# Mutations in a nanobody designed against Cas2

The target was the bacterial CRISPR-associated endoribonuclease Cas2.

Target sequence: MDLLVAYDVETVTPEGQRRLRRVARICEAYGHRVQESVFVVVCRETDKVRFVAALQEVIDPTQDSVRIYRLPAYALNDVEHLGKSRPVDPRGALVI

Starting nanobody, numbered sequentially along the chain: QLQLVESGGGLVQAGGSMRLSCAASGTFDILTMGWHRQAPGKQRELVAKIMNGAAFYDDSVKGRFTISRDNTKNTVYLQMNSLKVEDTAVYYCAAILRSDPGDRYWGQGTQVTVSS

A model of the two together, with the target as the first chain:
Amino acid sequence: MDLLVAYDVETVTPEGQRRLRRVARICEAYGHRVQESVFVVVCRETDKVRFVAALQEVIDPTQDSVRIYRLPAYALNDVEHLGKSRPVDPRGALVI
Amino acid sequence: QLQLVESGGGLVQAGGSMRLSCAASGTFDILTMGWHRQAPGKQRELVAKIMNGAAFYDDSVKGRFTISRDNTKNTVYLQMNSLKVEDTAVYYCAAILRSDPGDRYWGQGTQVTVSS
Repeated sequence: MDLLVAYDVETVTPEGQRRLRRVARICEAYGHRVQESVFVVVCRETDKVRFVAALQEVIDPTQDSVRIYRLPAYALNDVEHLGKSRPVDPRGALVI
Repeated sequence: QLQLVESGGGLVQAGGSMRLSCAASGTFDILTMGWHRQAPGKQRELVAKIMNGAAFYDDSVKGRFTISRDNTKNTVYLQMNSLKVEDTAVYYCAAILRSDPGDRYWGQGTQVTVSS
């Protein structure tokens, strides 16, 4: 399944800054960064369960938010890029 | 403990090809495998990673490099084609276990040198 993950973590305090780093590291483990706080994740159903659980252990639900959108299969290959010359092909050639 | 062993580095002329291999020891359940590189005086940067059959590439290598994984051998490969002098770096294998996605395991690195 293909997911778009966007997060907003409170960063005023040192604790919030630590949570931000941990959220980003979990997202990097399961996915690929496409914007500062936006990742694409390609995973199995069991990996999604673990991913959500890992994020839940780190975030403060009173101060942070994470949005996870399930994408249709074609979405990651059909991206329009505007602005800075940044690569927006979050999926390269698939190899078995 | 998980150990990663790289092989395949060396000297190659610009425009040439080279294949790197990285084998993971034991029977660990690996979420992600990938390749990073570090050129002299630069930070280690992601080159390519593969997770659940999906490959992602840094722009500088897209279309020239191909990452693949043999799950039966817990081995990841990096096929490098159309090599450029700027591809010269130490290449490091990396792995992330499903049991602990916050940690990275690194190989010792293999030197790739592209001569003009």

All structures and binding changes were predicted computationally, and none was confirmed by measurement.

## R104Y

The R104Y variant was predicted to bind about as strongly as the starting nanobody. In CDR3, R104 had formed a salt bridge with target E28 while lying against the like-charged target R25. Tyrosine made no stable contact, so the losses of attraction and repulsion may have cancelled. The starting nanobody remained the parent sequence.

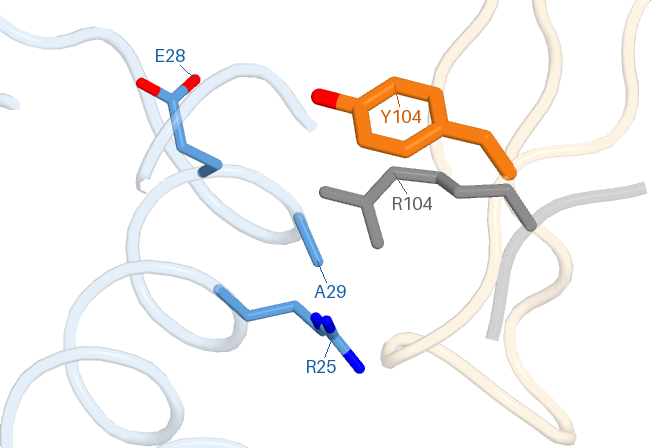
R104Y, with the old side chain in gray, the new one in orange, and target R25, E28 and A29 in blue. Here and below, any dashes link polar atoms that lie close in one sampled model; the description keeps to bonds found in a majority of the models.

## N52E and A54R

Carrying N52E and A54R, the binder formed a stronger predicted interaction than the parent sequence. In CDR2, N52 had only grazed the target, whereas E52 rested against target V42, C43 and R44 and paired with the charge of R44, despite the nearby target D47. R54 kept alanine's contact with target V42 and added a salt bridge to target D2. Binder K49 also gained one to target E28.

Charge complementarity probably helped, although neither mutation could be credited alone. Both were carried forward.

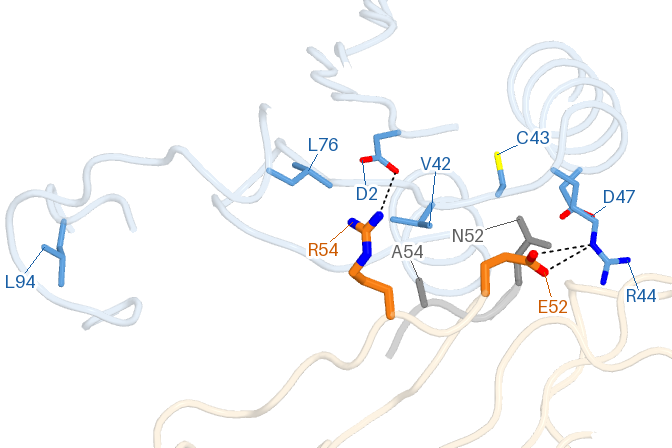
N52E and A54R among target residues including D2, V42, R44 and D47.

## K49R and E52F

With K49R and E52F, predicted binding worsened greatly. The complex could not be modelled reliably, leaving no new contacts to interpret. K49 had hydrogen-bonded to the backbone of target E28 and G31, an arrangement that arginine's broader tip might not fit, and phenylalanine could not replace the salt bridge to target R44. Either mutation might have been responsible, and neither was kept.

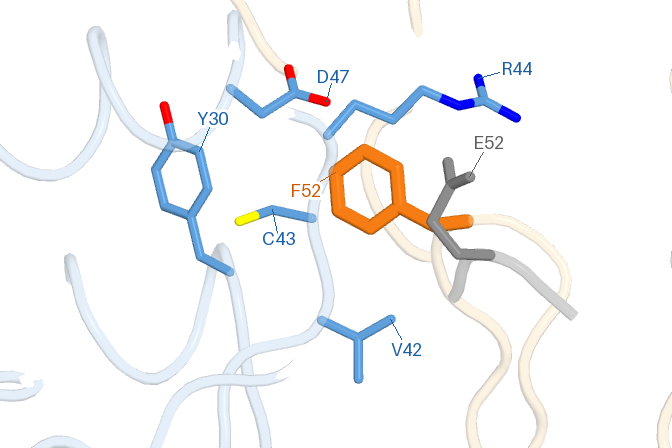
E52F beside target Y30, V42, C43, R44 and D47.

## M51L and E52V

M51L and E52V left the binder's predicted affinity about unchanged. L51 retained methionine's contact with target Y30 but not G31, and V52 touched only target V42. New interactions elsewhere, including a salt bridge from binder D58 to target R86, may have offset the lost pairing with target R44. The parent sequence was retained.

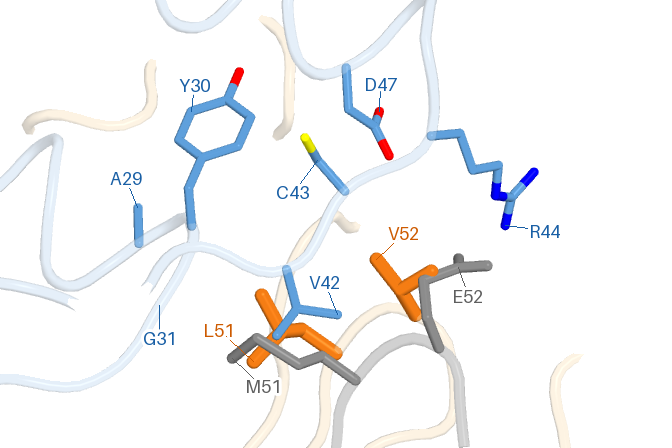
M51L and E52V near target Y30, G31, V42 and R44.

## G102L

The G102L variant was predicted to bind more strongly than the parent sequence. Glycine in CDR3 had scarcely reached target R25. Leucine lay against R22, R25 and I26 of a target helix and made a backbone hydrogen bond to R25. The binder also shifted, bringing its F56 against target V40.

The gain plausibly came from burying nonpolar surface, which arginine stems can offer as well as isoleucine. G102L was carried forward.

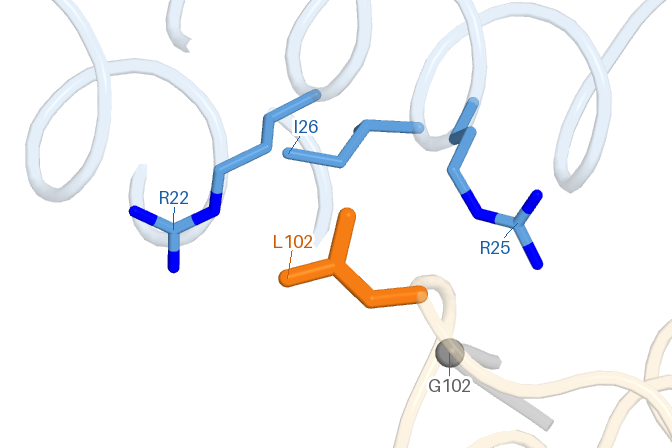
G102L with target R22, R25 and I26.

## M51V

With M51V, the modelled interaction was stronger than that of the parent sequence. Valine preserved this CDR2 position's contact with target Y30 and gave up target G31, while binder R98 no longer sat close to the positive charge of target R50. A compact, less flexible side chain may have fitted more easily, though the contacts offered no clear explanation. M51V joined the parent sequence.

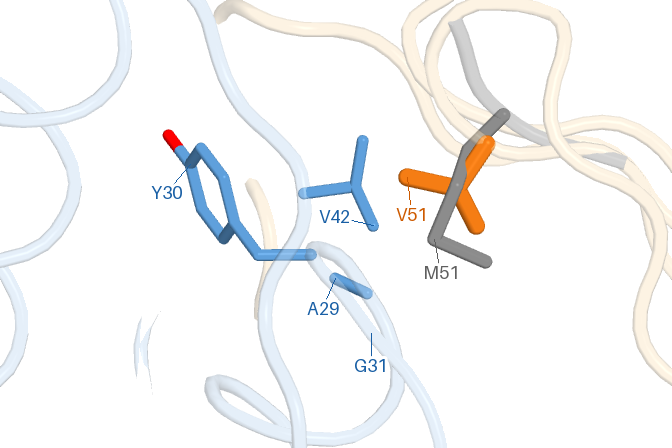
M51V beside target A29, Y30, G31 and V42.

## L31Y

When L31Y was introduced in CDR1, predicted binding held. Leucine had touched target A29 and Y30. Tyrosine kept Y30, reached target D47 and hydrogen-bonded to the backbone of target V42, but binder R98 lost its packing against D47. The exchange was apparently even, and the mutation was not adopted.

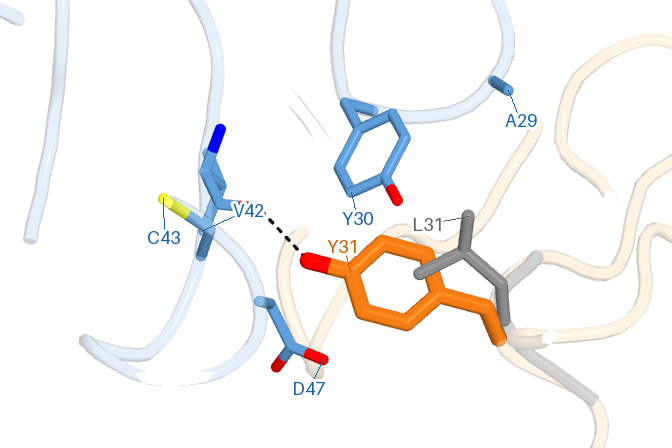
L31Y near target A29, Y30, V42 and D47.

## R104Y in the updated parent sequence

This time, R104Y lowered the binder's predicted affinity. By now R104 lay against target R25 and target I96 and hydrogen-bonded to both backbones, whereas tyrosine engaged only R25. A mutation tolerated earlier had probably become costly because arginine had acquired a new partner. R104 was retained.

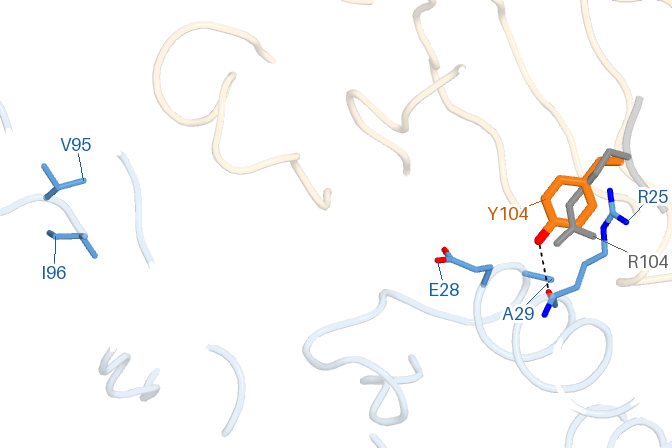
R104Y with target R25, E28, A29, V95 and I96.

## R104Q

The R104Q variant was predicted to bind less strongly than the parent sequence. Glutamine removed the like-charge pairing with target R25 but held neither that residue nor target I96. Although it can donate hydrogen bonds, it may have lacked the reach to span the two. The variant was set aside.

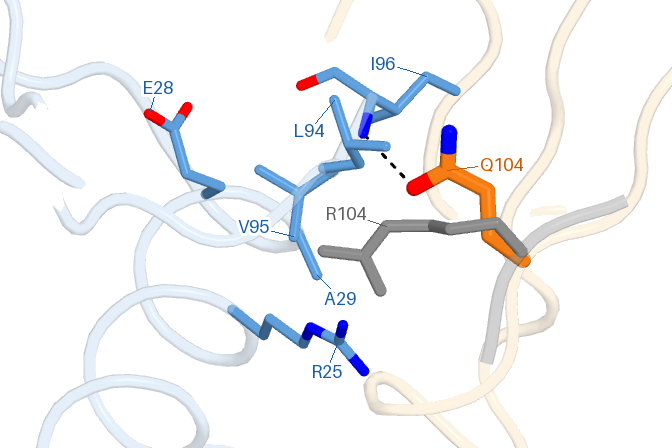
R104Q among target residues including R25, E28 and I96.

## T32D and F56L

Carrying T32D and F56L, the binder formed a far weaker predicted interaction, and no reliable bound arrangement emerged. In CDR1, T32 had hydrogen-bonded to the backbone of target A29, while F56 in CDR2 had covered H32, V40 and V42 on the target's strands. Aspartate lacks a hydroxyl donor and leucine a broad ring, so either could have done the damage. Both were discarded.

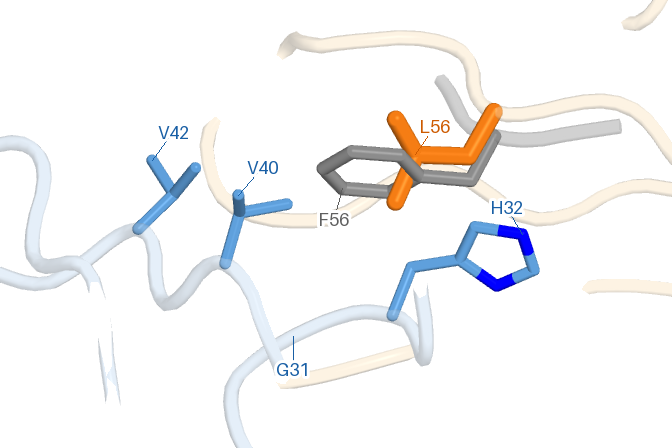
F56L beside target G31, H32, V40 and V42.

## T32S and R104H

For T32S with R104H, the computed result was a large loss of binding. Serine kept a hydroxyl yet only brushed target A29, suggesting that threonine's methyl group helped orient the hydrogen bond. H104 made no lasting contact, and binder L102 lost target R22. The two effects could not be separated, and neither mutation was kept.

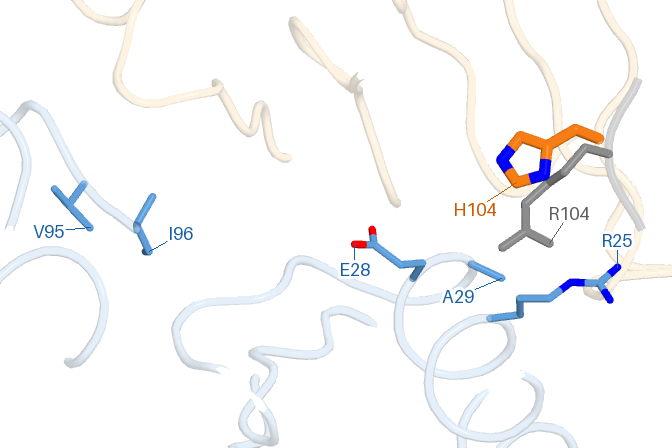
R104H near target R25, E28, A29 and I96.

## V51L and R98F

V51L and R98F reduced the binder's expected affinity. L51 still touched target Y30. In CDR3, F98 lay against target D47 and R50 as arginine had, but without the salt bridge to D47. Losing that bridge was a plausible cause, although the bulkier leucine may have contributed, and binder F56 also lost target V40. The parent sequence stood.

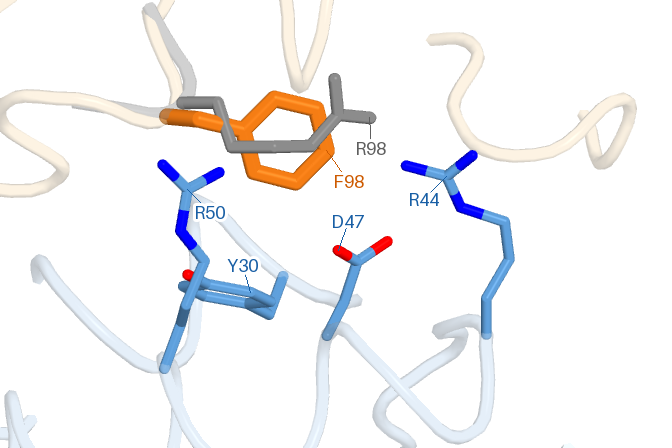
R98F with target Y30, R44, D47 and R50.

## E52I and R104S

The variant with E52I and R104S was predicted to bind less strongly than the parent sequence. I52 touched target D47 but gave up target V42 and the salt bridge to target R44. The short S104 held neither target R25 nor target I96. Either loss could have mattered, and the pair was dropped.

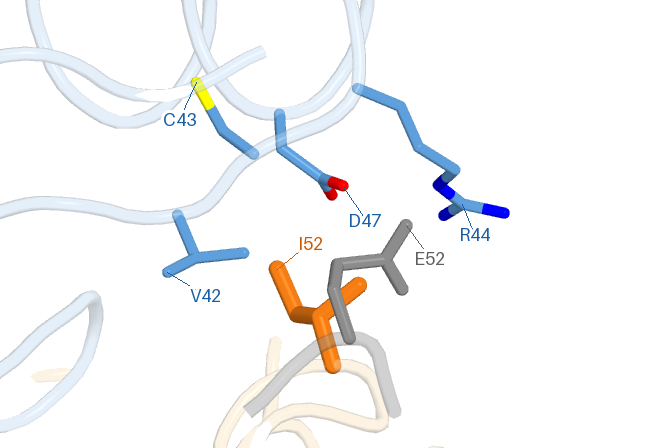
E52I beside target V42, C43, R44 and D47.

## R98D

With R98D, the modelled interaction was far weaker than that of the parent sequence. Aspartate formed a salt bridge with target R50 but placed a negative charge beside target D47, arginine's former partner. The binder shifted, parting its F56 from target V40 and its R104 from target I96. Matching D47 thus seemed more important than matching R50, and R98 was retained.

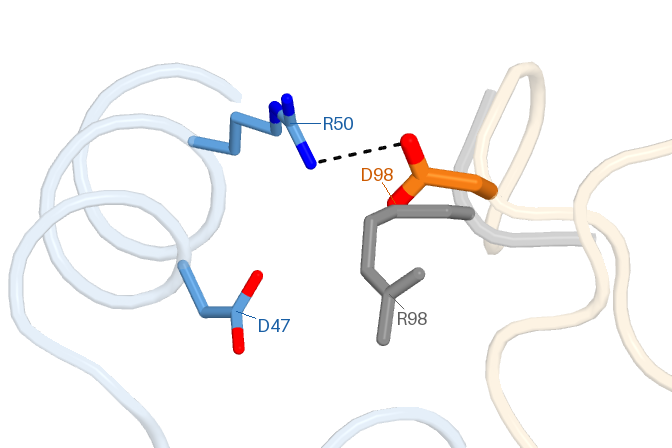
R98D with target D47 and R50.

## V51A

On introducing V51A, predicted binding worsened. Valine had rested against target Y30, whereas alanine hardly reached target Y30 or V42. Since valine had also outperformed methionine, the site appeared to prefer an intermediate size. V51 stayed.

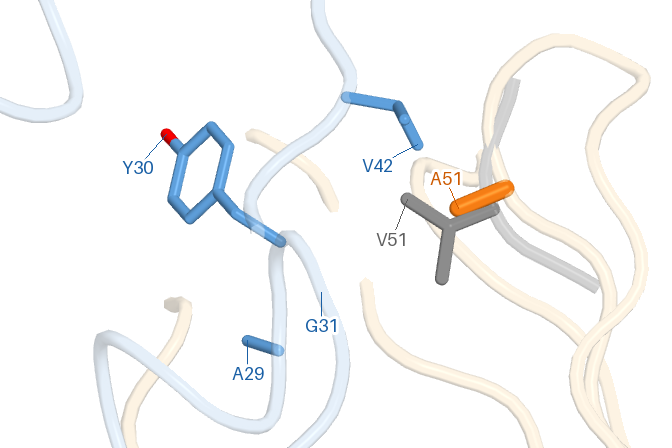
V51A near target A29, Y30, G31 and V42.

## I96V

I96V, in the binder's CDR3, left predicted affinity about the same. Isoleucine had leaned on target A29, which the shorter valine only skimmed, suggesting that this contact contributed little. The mutation was not carried forward.

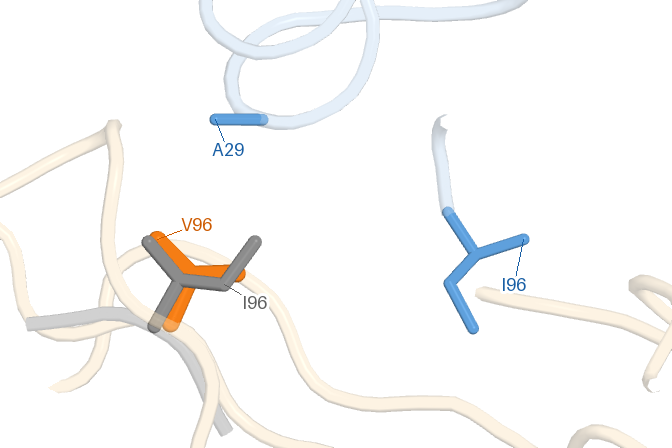
Binder mutation I96V with target A29 and the target's own I96.

## What the predictions favored

The best design combined M51V, N52E, A54R and G102L. Its interface was modelled with confidence, and it was predicted to bind far better than the starting nanobody.

Final sequence: QLQLVESGGGLVQAGGSMRLSCAASGTFDILTMGWHRQAPGKQRELVAKIVEGRAFYDDSVKGRFTISRDNTKNTVYLQMNSLKVEDTAVYYCAAILRSDPLDRYWGQGTQVTVSS

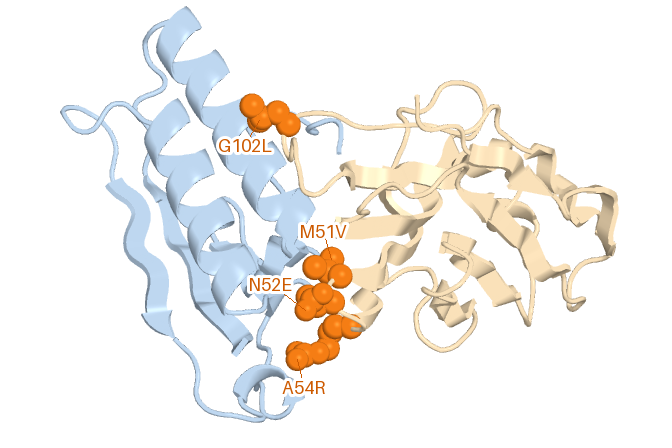
The final complex, with the target in pale blue, the binder in pale orange and side chains that differ from the start as orange spheres.

The predictions favored nonpolar binder side chains sized to their sites: leucine at 102 against the target helix bearing R22, R25 and I26, and valine at 51 against target Y30. They also favored complementary charges, with binder E52 facing target R44, binder R54 facing target D2 and binder R98 facing target D47, though the first two were only introduced together. At binder position 104, arginine was preferred once it spanned target R25 and I96.

The binder's T32 and K49 supplied hydrogen bonds to the target backbone, and its F56 gave aromatic cover to the strands. All three seemed worth preserving, although they were changed only in double mutants. Binder positions 31 and 96 tolerated the substitutions tried. The changes to avoid were a negative charge at 98, a side chain as small as alanine at 51, and replacements at 104 that gave up target I96.